# Shaping a nanobody interface with arsenate reductase

The starting design is a 126-residue nanobody that rests all three CDR loops against its target, arsenate reductase from Pseudomonadota.

Target sequence: MQLTPEQLFRLLSDPTRLRCIMLLQSEGSLCVCELTAALDIVQPKVSRHLATLRAAGLVVDERRGQWVHYRLPDNLPVWVQEILKATVHGHDDRTERERLAAMPARPFTIDRQSA

Starting nanobody: EVQLVESGGGVVQPGGSLRLSCAASGFISDRDIMYWYRQAAGIERELIASIYSGNDTWYVDSVKGRFTISRDNSENTMYLQMNSLRAEDTGLYYCAKDDITPDNLFWDDDEEDAVWGQGTLVTVSS

Modelled complex:
């Protein structure tokens, strides 16, 4: 993972990518359906932004059962981690978190509903 | 270079079913996002379904409940099961995948970088 500051800030300058990263920082791990619901953006657009973030090494995916979940990598450089932690305090994602909490299924039951 | 080839199109009566296939010439990871588009005469291509991994699917409202996208990564093949077909489903059906790499991270919302098949024709007529 060889992220430069210019690449990091360019990635985060897109509102959808920033909102994804901030939710992952706060929630730990989310599937595409949870991100889609929280952001209120159609799944193909969210999935494409996640693919960009993954290609840059800023997120990783992992299979949990039959579903793929996204999270921030454990091996992010310290300077990146500190920027993301600080950004959480300046970023307002209350609406997204409310949408996430209001999803009709229980937390982590999304992977059962899509089967 | 991965190439995509659609098959399974044909003529079917309203209410009928067809199963489209999209065969890839090379490896397709379950992390690759794959799509089905359709294009009716005189209309721009419309995204109708996408799949990320085996269970993360999306459908446009006009096909939801009637079409099912799936993939078999061991066969490098994606499928579209089309049930309860209607006349307005007539068109040329394309499969596609994104081609996002570390070298084109900021190649944005333009579908030009997608890999496309050549299409398979579906005609729904009495």
């Amino acid at each position: 993972m060889q992220l430069t500051p210019e690449q990091l800030f360019r990635l985060l300058s897109d509102p959808t990518r920033l909102r994804c990263i901030m939710l992952l920082q706060s929630e730990g791990s989310l599937c595409v359906c949870e991100l889609t619901a929280a952001l209120d953006i159609v799944q193909p657009k969210v999935s494409r932004h996640l693919a960009t973030l993954r290609a840059a090494g800023l997120v990783v995916d992992e299979r949990r059962g039959q579903w793929v979940h996204y999270r921030l990598p454990d091996n992010l450089p310290v300077w990146v981690q500190e920027i993301l932690k600080a950004t959480v305090h300046g970023h307002d994602d209350r609406t997204e978190r409310e949408r996430l909490a209001a999803m009709p299924a229980r937390p982590f039951t999304i992977d059962r509903q899509s089967a | 270079e991965v190439q995509l080839v659609e098959s399974g199109g044909g003529v079917v009566q309203p209410g009928g079913s067809l199963r489209l296939s999209c065969a890839a010439s090379g490896f397709i990871s379950d992390r690759d996002i794959m799509y089905w588009y359709r294009q009716a005469a005189g209309i721009e291509r419309e995204l109708i379904a996408s799949i990320y991994s085996g269970n993360d699917t999306w459908y446009v409202d006009s096909v939801k409940g009637r079409f099912t996208i799936s993939r078999d990564n061991s066969e490098n093949t994606m499928y579209l099961q089309m049930n309860s077909l209607r006349a307005e489903d007539t068109g040329l059906y394309y499969c596609a995948k994104d081609d996002i790499t570390p070298d084109n991270l900021f190649w944005d919302d333009d579908e030009e970088d997608a890999v496309w098949g050549q299409g398979t024709l579906v005609t729904v007529s009495s």

Residues are numbered sequentially along each chain, not by an antibody scheme. In CDR1, Asp30 and Arg31 form salt bridges with target Arg63 and Asp61, respectively. In CDR2, Tyr52 lies against target Val32, Val68 and Tyr70, while Trp58 covers target Gln43 and Pro44. CDR3 meets the target's helices, pairing Asp98 with target Arg48.

All structures and effects on binding described here are computed predictions, not laboratory measurements. Each variant is built from and compared with the current lead, initially the starting design.

## The CDR2 aromatics and their neighbours

What does S50R/Y52R/D110R do?

It is expected to hurt badly. Binder Ser50 had hydrogen-bonded to target Gln43, and Tyr52 to target Asp61 and Tyr70, while Asp110 grazed target Arg48. Added arginines may suit this arginine-rich surface poorly, but no reliable pose emerges to confirm that.

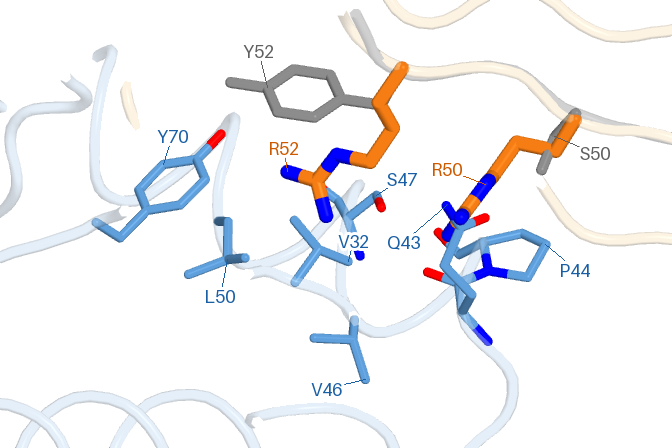
Y52R and S50R laid onto the earlier pose, with old side chains gray, new ones orange and target residues, including Gln43 and Tyr70, blue. Here and below, any dashes link polar atoms that lie close in one sampled model; the text follows the consensus of the predictions, so the two can differ.

How does D30E/W58V fare?

The modelled interface deteriorates sharply, and the binder's placement becomes uncertain. Glutamate keeps the charge that paired with target Arg63, whereas valine offers target Gln43 and Pro44 far less surface than tryptophan. W58V is the likelier cause, though it is not isolated.

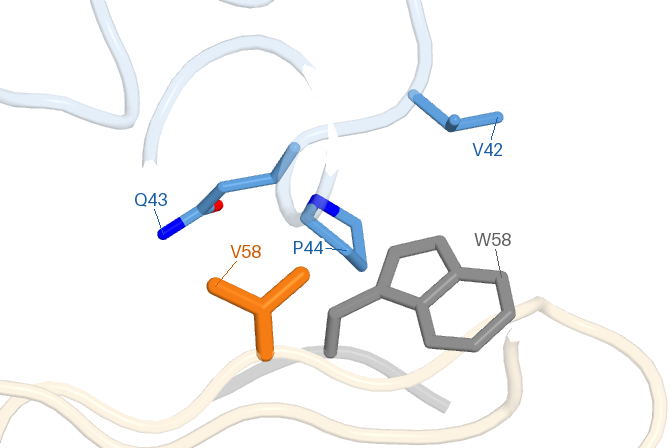
W58V beside target Val42, Gln43 and Pro44.

What follows from Y52G/W58I?

This pair is also expected to hurt greatly. Glycine removes the side chain that met target Val32, Val68 and Tyr70, and isoleucine replaces the ring over target Pro44. Lost packing is a plausible reason, but the new contacts cannot be assigned.

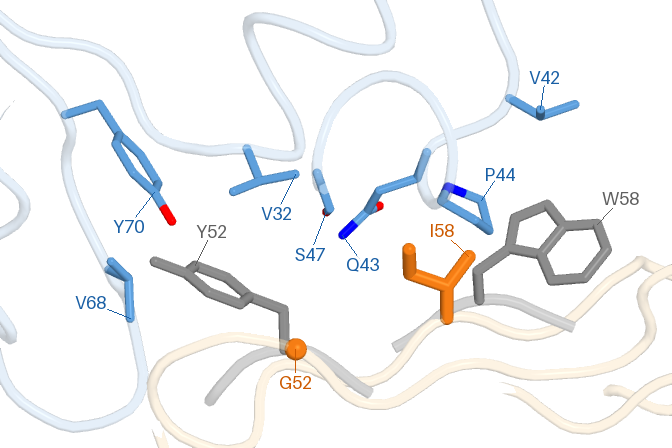
Y52G and W58I near target Val32, Gln43, Pro44, Val68 and Tyr70.

And Y52R/S53D/I100M?

The modelled interface holds about level, so the current lead stays. Binder Arg52 forms a salt bridge with target Asp61 and keeps a hydrogen bond to target Tyr70, despite approaching the target's positive Arg54. Binder Asp53 takes over from Asp30 in pairing with target Arg63, and Met100 settles against target Ala51 and Thr52. Together these contacts may offset the missing ring.

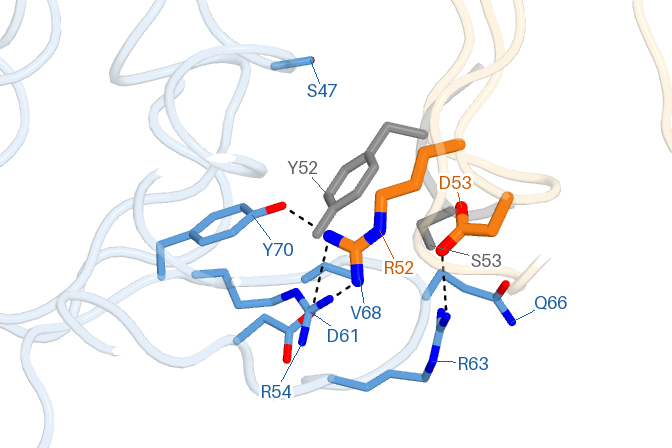
Y52R and S53D among target Arg54, Asp61, Arg63 and Tyr70.

Where does D56N/W58Y leave the design?

The modelled interface deteriorates, with no dependable pose. Binder Asp56 had touched target Trp67 and bonded through its backbone to target Gln43. Asparagine removes its charge while tyrosine shrinks the ring over target Pro44; either could be responsible.

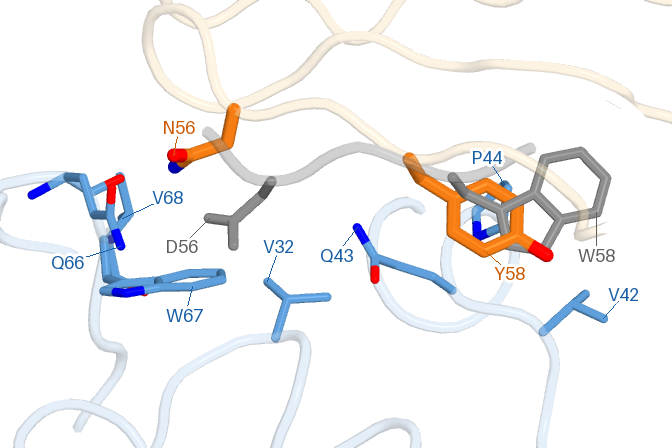
W58Y and D56N near target Gln43, Pro44 and Trp67.

## Along the target's helices and adjoining strand

What is the effect of L105I?

Little change is expected, and the mutation is not kept. Binder Ile105 touches target Thr52, Ala55 and Ala56 just as leucine did, suggesting that this patch accepts either branching pattern.

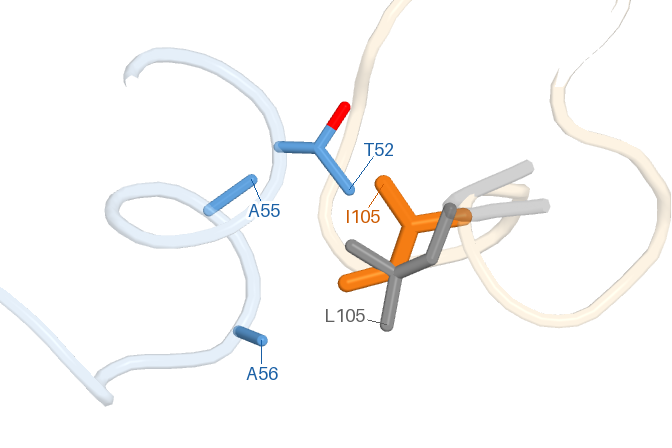
L105I against target Thr52, Ala55 and Ala56.

How does R31N compare?

The modelled interface improves greatly, making this the current lead. Binder Arg31 had paired with target Asp61 but sat near the target's like-charged Arg54. Asn31 instead hydrogen-bonds to the backbone of target Ala51. Binder Asp30 gains a salt bridge with target Arg54 and Ile33 gains packing against target Arg48 and Ala51, although binder Tyr52 loses hydrogen bonds. The benefit may lie in this wider rearrangement, and so depend on the surrounding sequence.

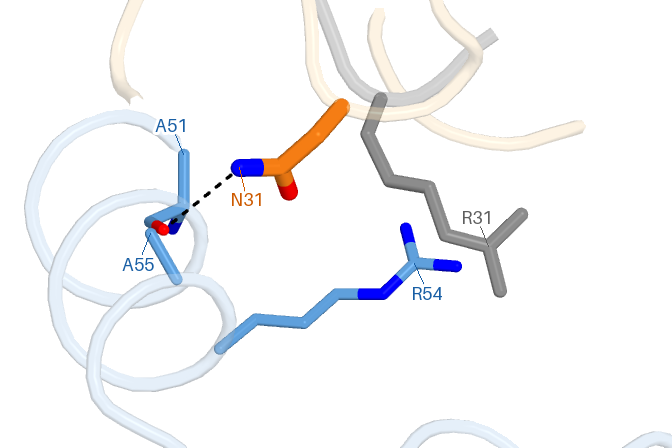
R31N near target Ala51, Arg54 and Ala55, with the old binder laid onto the new pose.

What happens with G54A/D113L?

It is expected to help, and both mutations join the current lead. Binder Ala54 only brushes target Arg63, where glycine had no steady contact, and binder position 113 makes no lasting contact before or after. The contacts do not explain the gain.

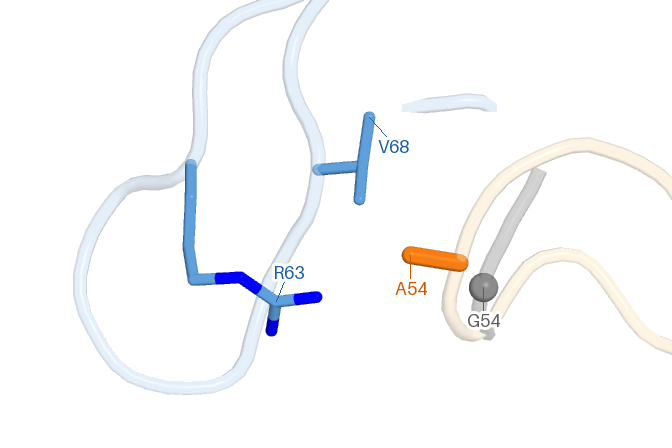
G54A beside target Arg63 and Val68.

What does N31R/T57I/F106P bring?

The modelled interface improves, and all three mutations carry forward. Binder Arg31 regains its salt bridge with target Asp61, despite the target's nearby Arg54 and Arg63. Binder Ile57 keeps threonine's backbone hydrogen bond to target Gln43. Binder Pro106 lies against target Arg48 and Thr52, whereas phenylalanine met target Gln7, Arg10 and Leu11. No single mutation can be credited, so this does not show that arginine itself beats asparagine.

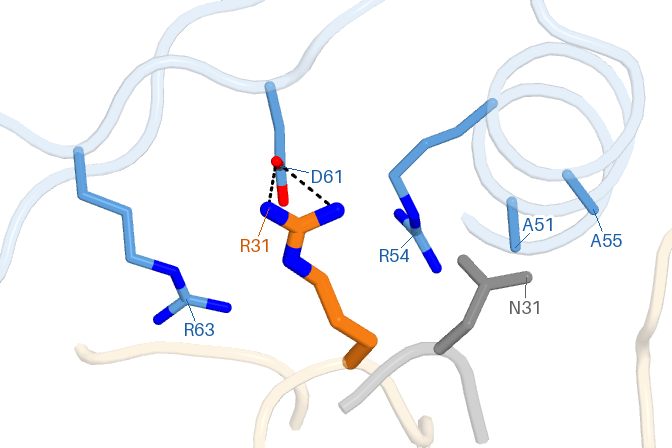
N31R among target Ala51, Arg54, Asp61 and Arg63.

## Around the target's charged side chains

How does the interface respond to Y52K/D98Q/P106Y?

It deteriorates severely in the model, and the binder cannot be placed with confidence. In the current lead, Tyr52 hydrogen-bonds to target Arg54, Asp61 and Arg63, while Asp98 and Pro106 both engage target Arg48. The variant gives up that tyrosine, a salt-bridging charge and proline's rigidity at once, and any of them may matter.

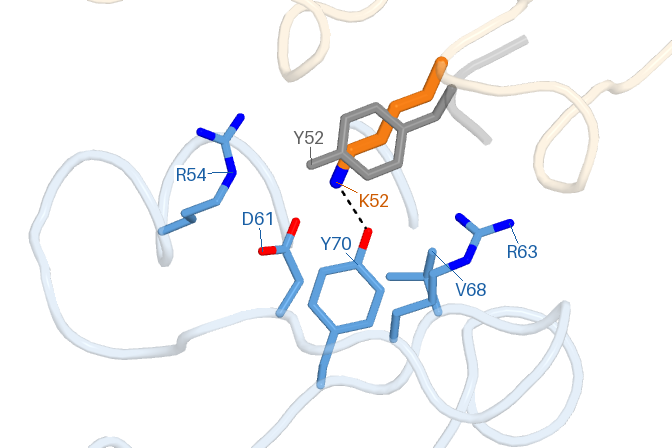
Y52K near target Arg54, Asp61, Arg63 and Val68.

What about S53R/W107L/D108Y?

This combination is expected to hurt. Binder Arg53 adds a salt bridge with target Asp61, and Tyr108 reaches target Arg10. Binder Leu107 still meets target Arg10 and Leu11, but lacks tryptophan's backbone hydrogen bond to target Arg17. Binder Asp30 and Tyr52 also lose their hydrogen bonds to target Arg63. The losses apparently outweigh the additions.

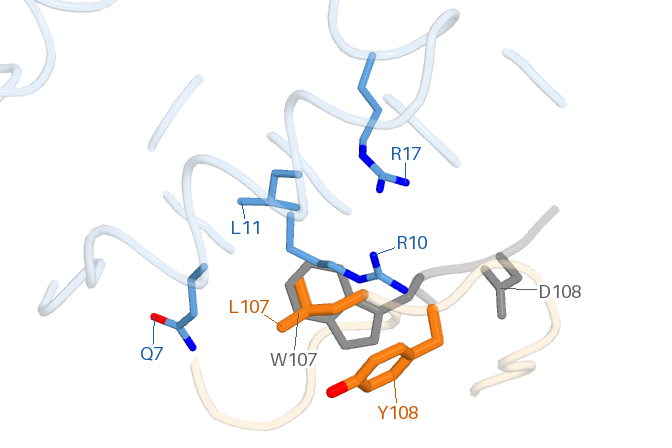
W107L and D108Y beside target Gln7, Arg10, Leu11 and Arg17.

## Across the CDR1 and CDR2 face

What does W58L do?

The modelled interface deteriorates drastically. Binder Trp58 spanned target Val42, Gln43 and Pro44; leucine no longer reaches Val42, and hydrogen bonds to target Arg63 disappear elsewhere. This single mutation suggests that the broad indole ring supplies a fit that hydrophobicity alone cannot.

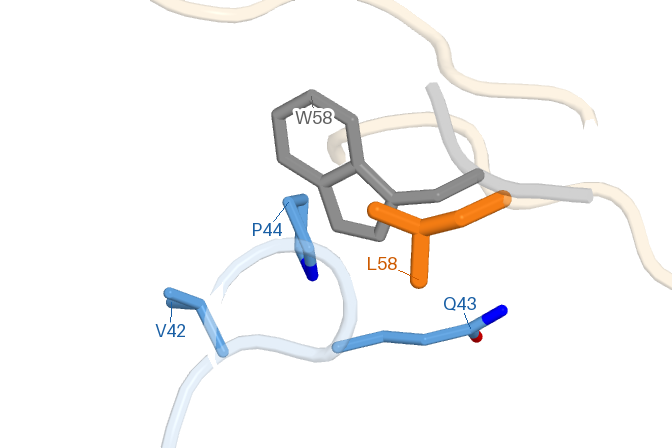
W58L against target Val42, Gln43 and Pro44.

How does R31K fare?

It is expected to make little difference, and the current lead keeps arginine. Lysine preserves the salt bridge with target Asp61 and the backbone hydrogen bond to target Arg54, along with the same nearby like charges. Either positive side chain seems adequate here.

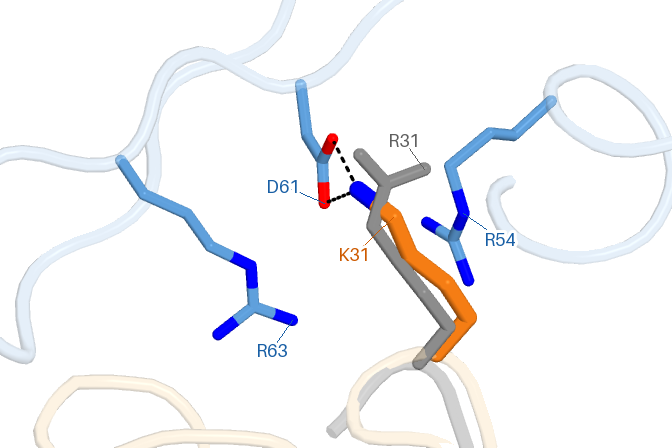
R31K among target Arg54, Asp61 and Arg63.

What comes of N55I?

The mutation is expected to hurt. Binder Asn55 touched target Trp67 and hydrogen-bonded to the backbone of target Val68. Isoleucine contacts target Gln66, Trp67 and Val68, but that bond is lost, as are bonds to target Arg63 elsewhere. Wider packing seems a poor trade for these polar links.

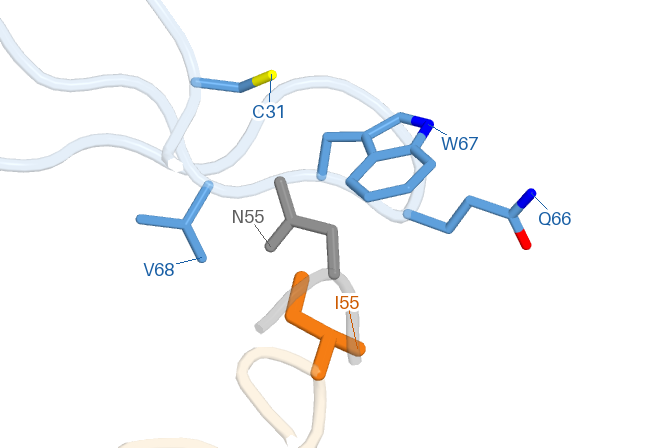
N55I near target Cys31, Gln66, Trp67 and Val68.

And Y52K/W58Y/P102L?

The modelled interface deteriorates steeply. Binder Lys52 hydrogen-bonds to target Tyr70 in place of tyrosine's network with target Arg54, Asp61 and Arg63. Binder Tyr58 retains only target Pro44, and Leu102 meets target Leu3, Gln7 and Ala56 where proline touched target Met1. The thinner CDR2 contacts probably dominate, though the effects cannot be separated.

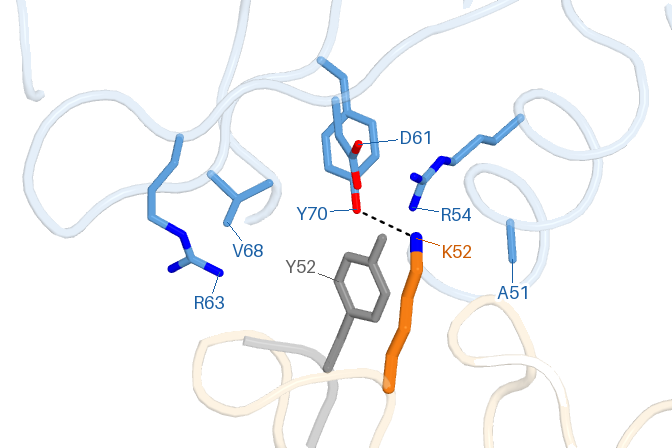
Y52K with target Arg54, Asp61, Arg63 and Tyr70.

## The whole interface

The best design differs from the start by G54A/T57I/F106P/D113L, with binder position 31 back at arginine. Its interface is confidently modelled and predicted to be far better than the starting one.

Final nanobody: EVQLVESGGGVVQPGGSLRLSCAASGFISDRDIMYWYRQAAGIERELIASIYSANDIWYVDSVKGRFTISRDNSENTMYLQMNSLRAEDTGLYYCAKDDITPDNLPWDDDEELAVWGQGTLVTVSS

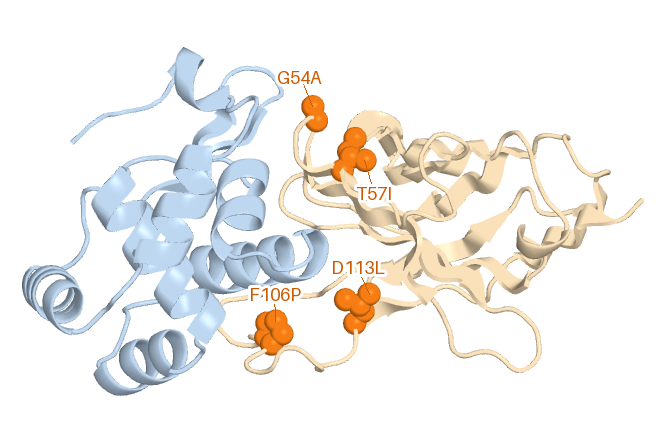
The final complex, with the target pale blue, the binder pale orange and side chains that differ from the start as orange spheres.

The predictions favor a binder anchored by CDR2. The clearest preferences are a broad tryptophan at 58, covering target Val42 to Pro44, and a polar asparagine at 55, bonding to the backbone of target Val68. Binder Tyr52 appears to suit the target's Arg54, Asp61 and Arg63, although arginine there is tolerated alongside S53D/I100M.

Binder position 31 depends on context: asparagine is strongly favored in the starting sequence, while arginine and lysine serve about equally in the final one. In CDR3, the favored arrangement sets acidic Asp98 and compact Pro106 against target Arg48, an aliphatic residue at 105 against target Thr52, and Trp107 over target Arg10 and Leu11. Of these, only position 105 is varied alone.

The predictions argue against shrinking binder Trp58 or trading Asn55's hydrogen bond for hydrophobic bulk. More tentatively, they disfavor adding positive charge to CDR2 without a compensating acidic residue.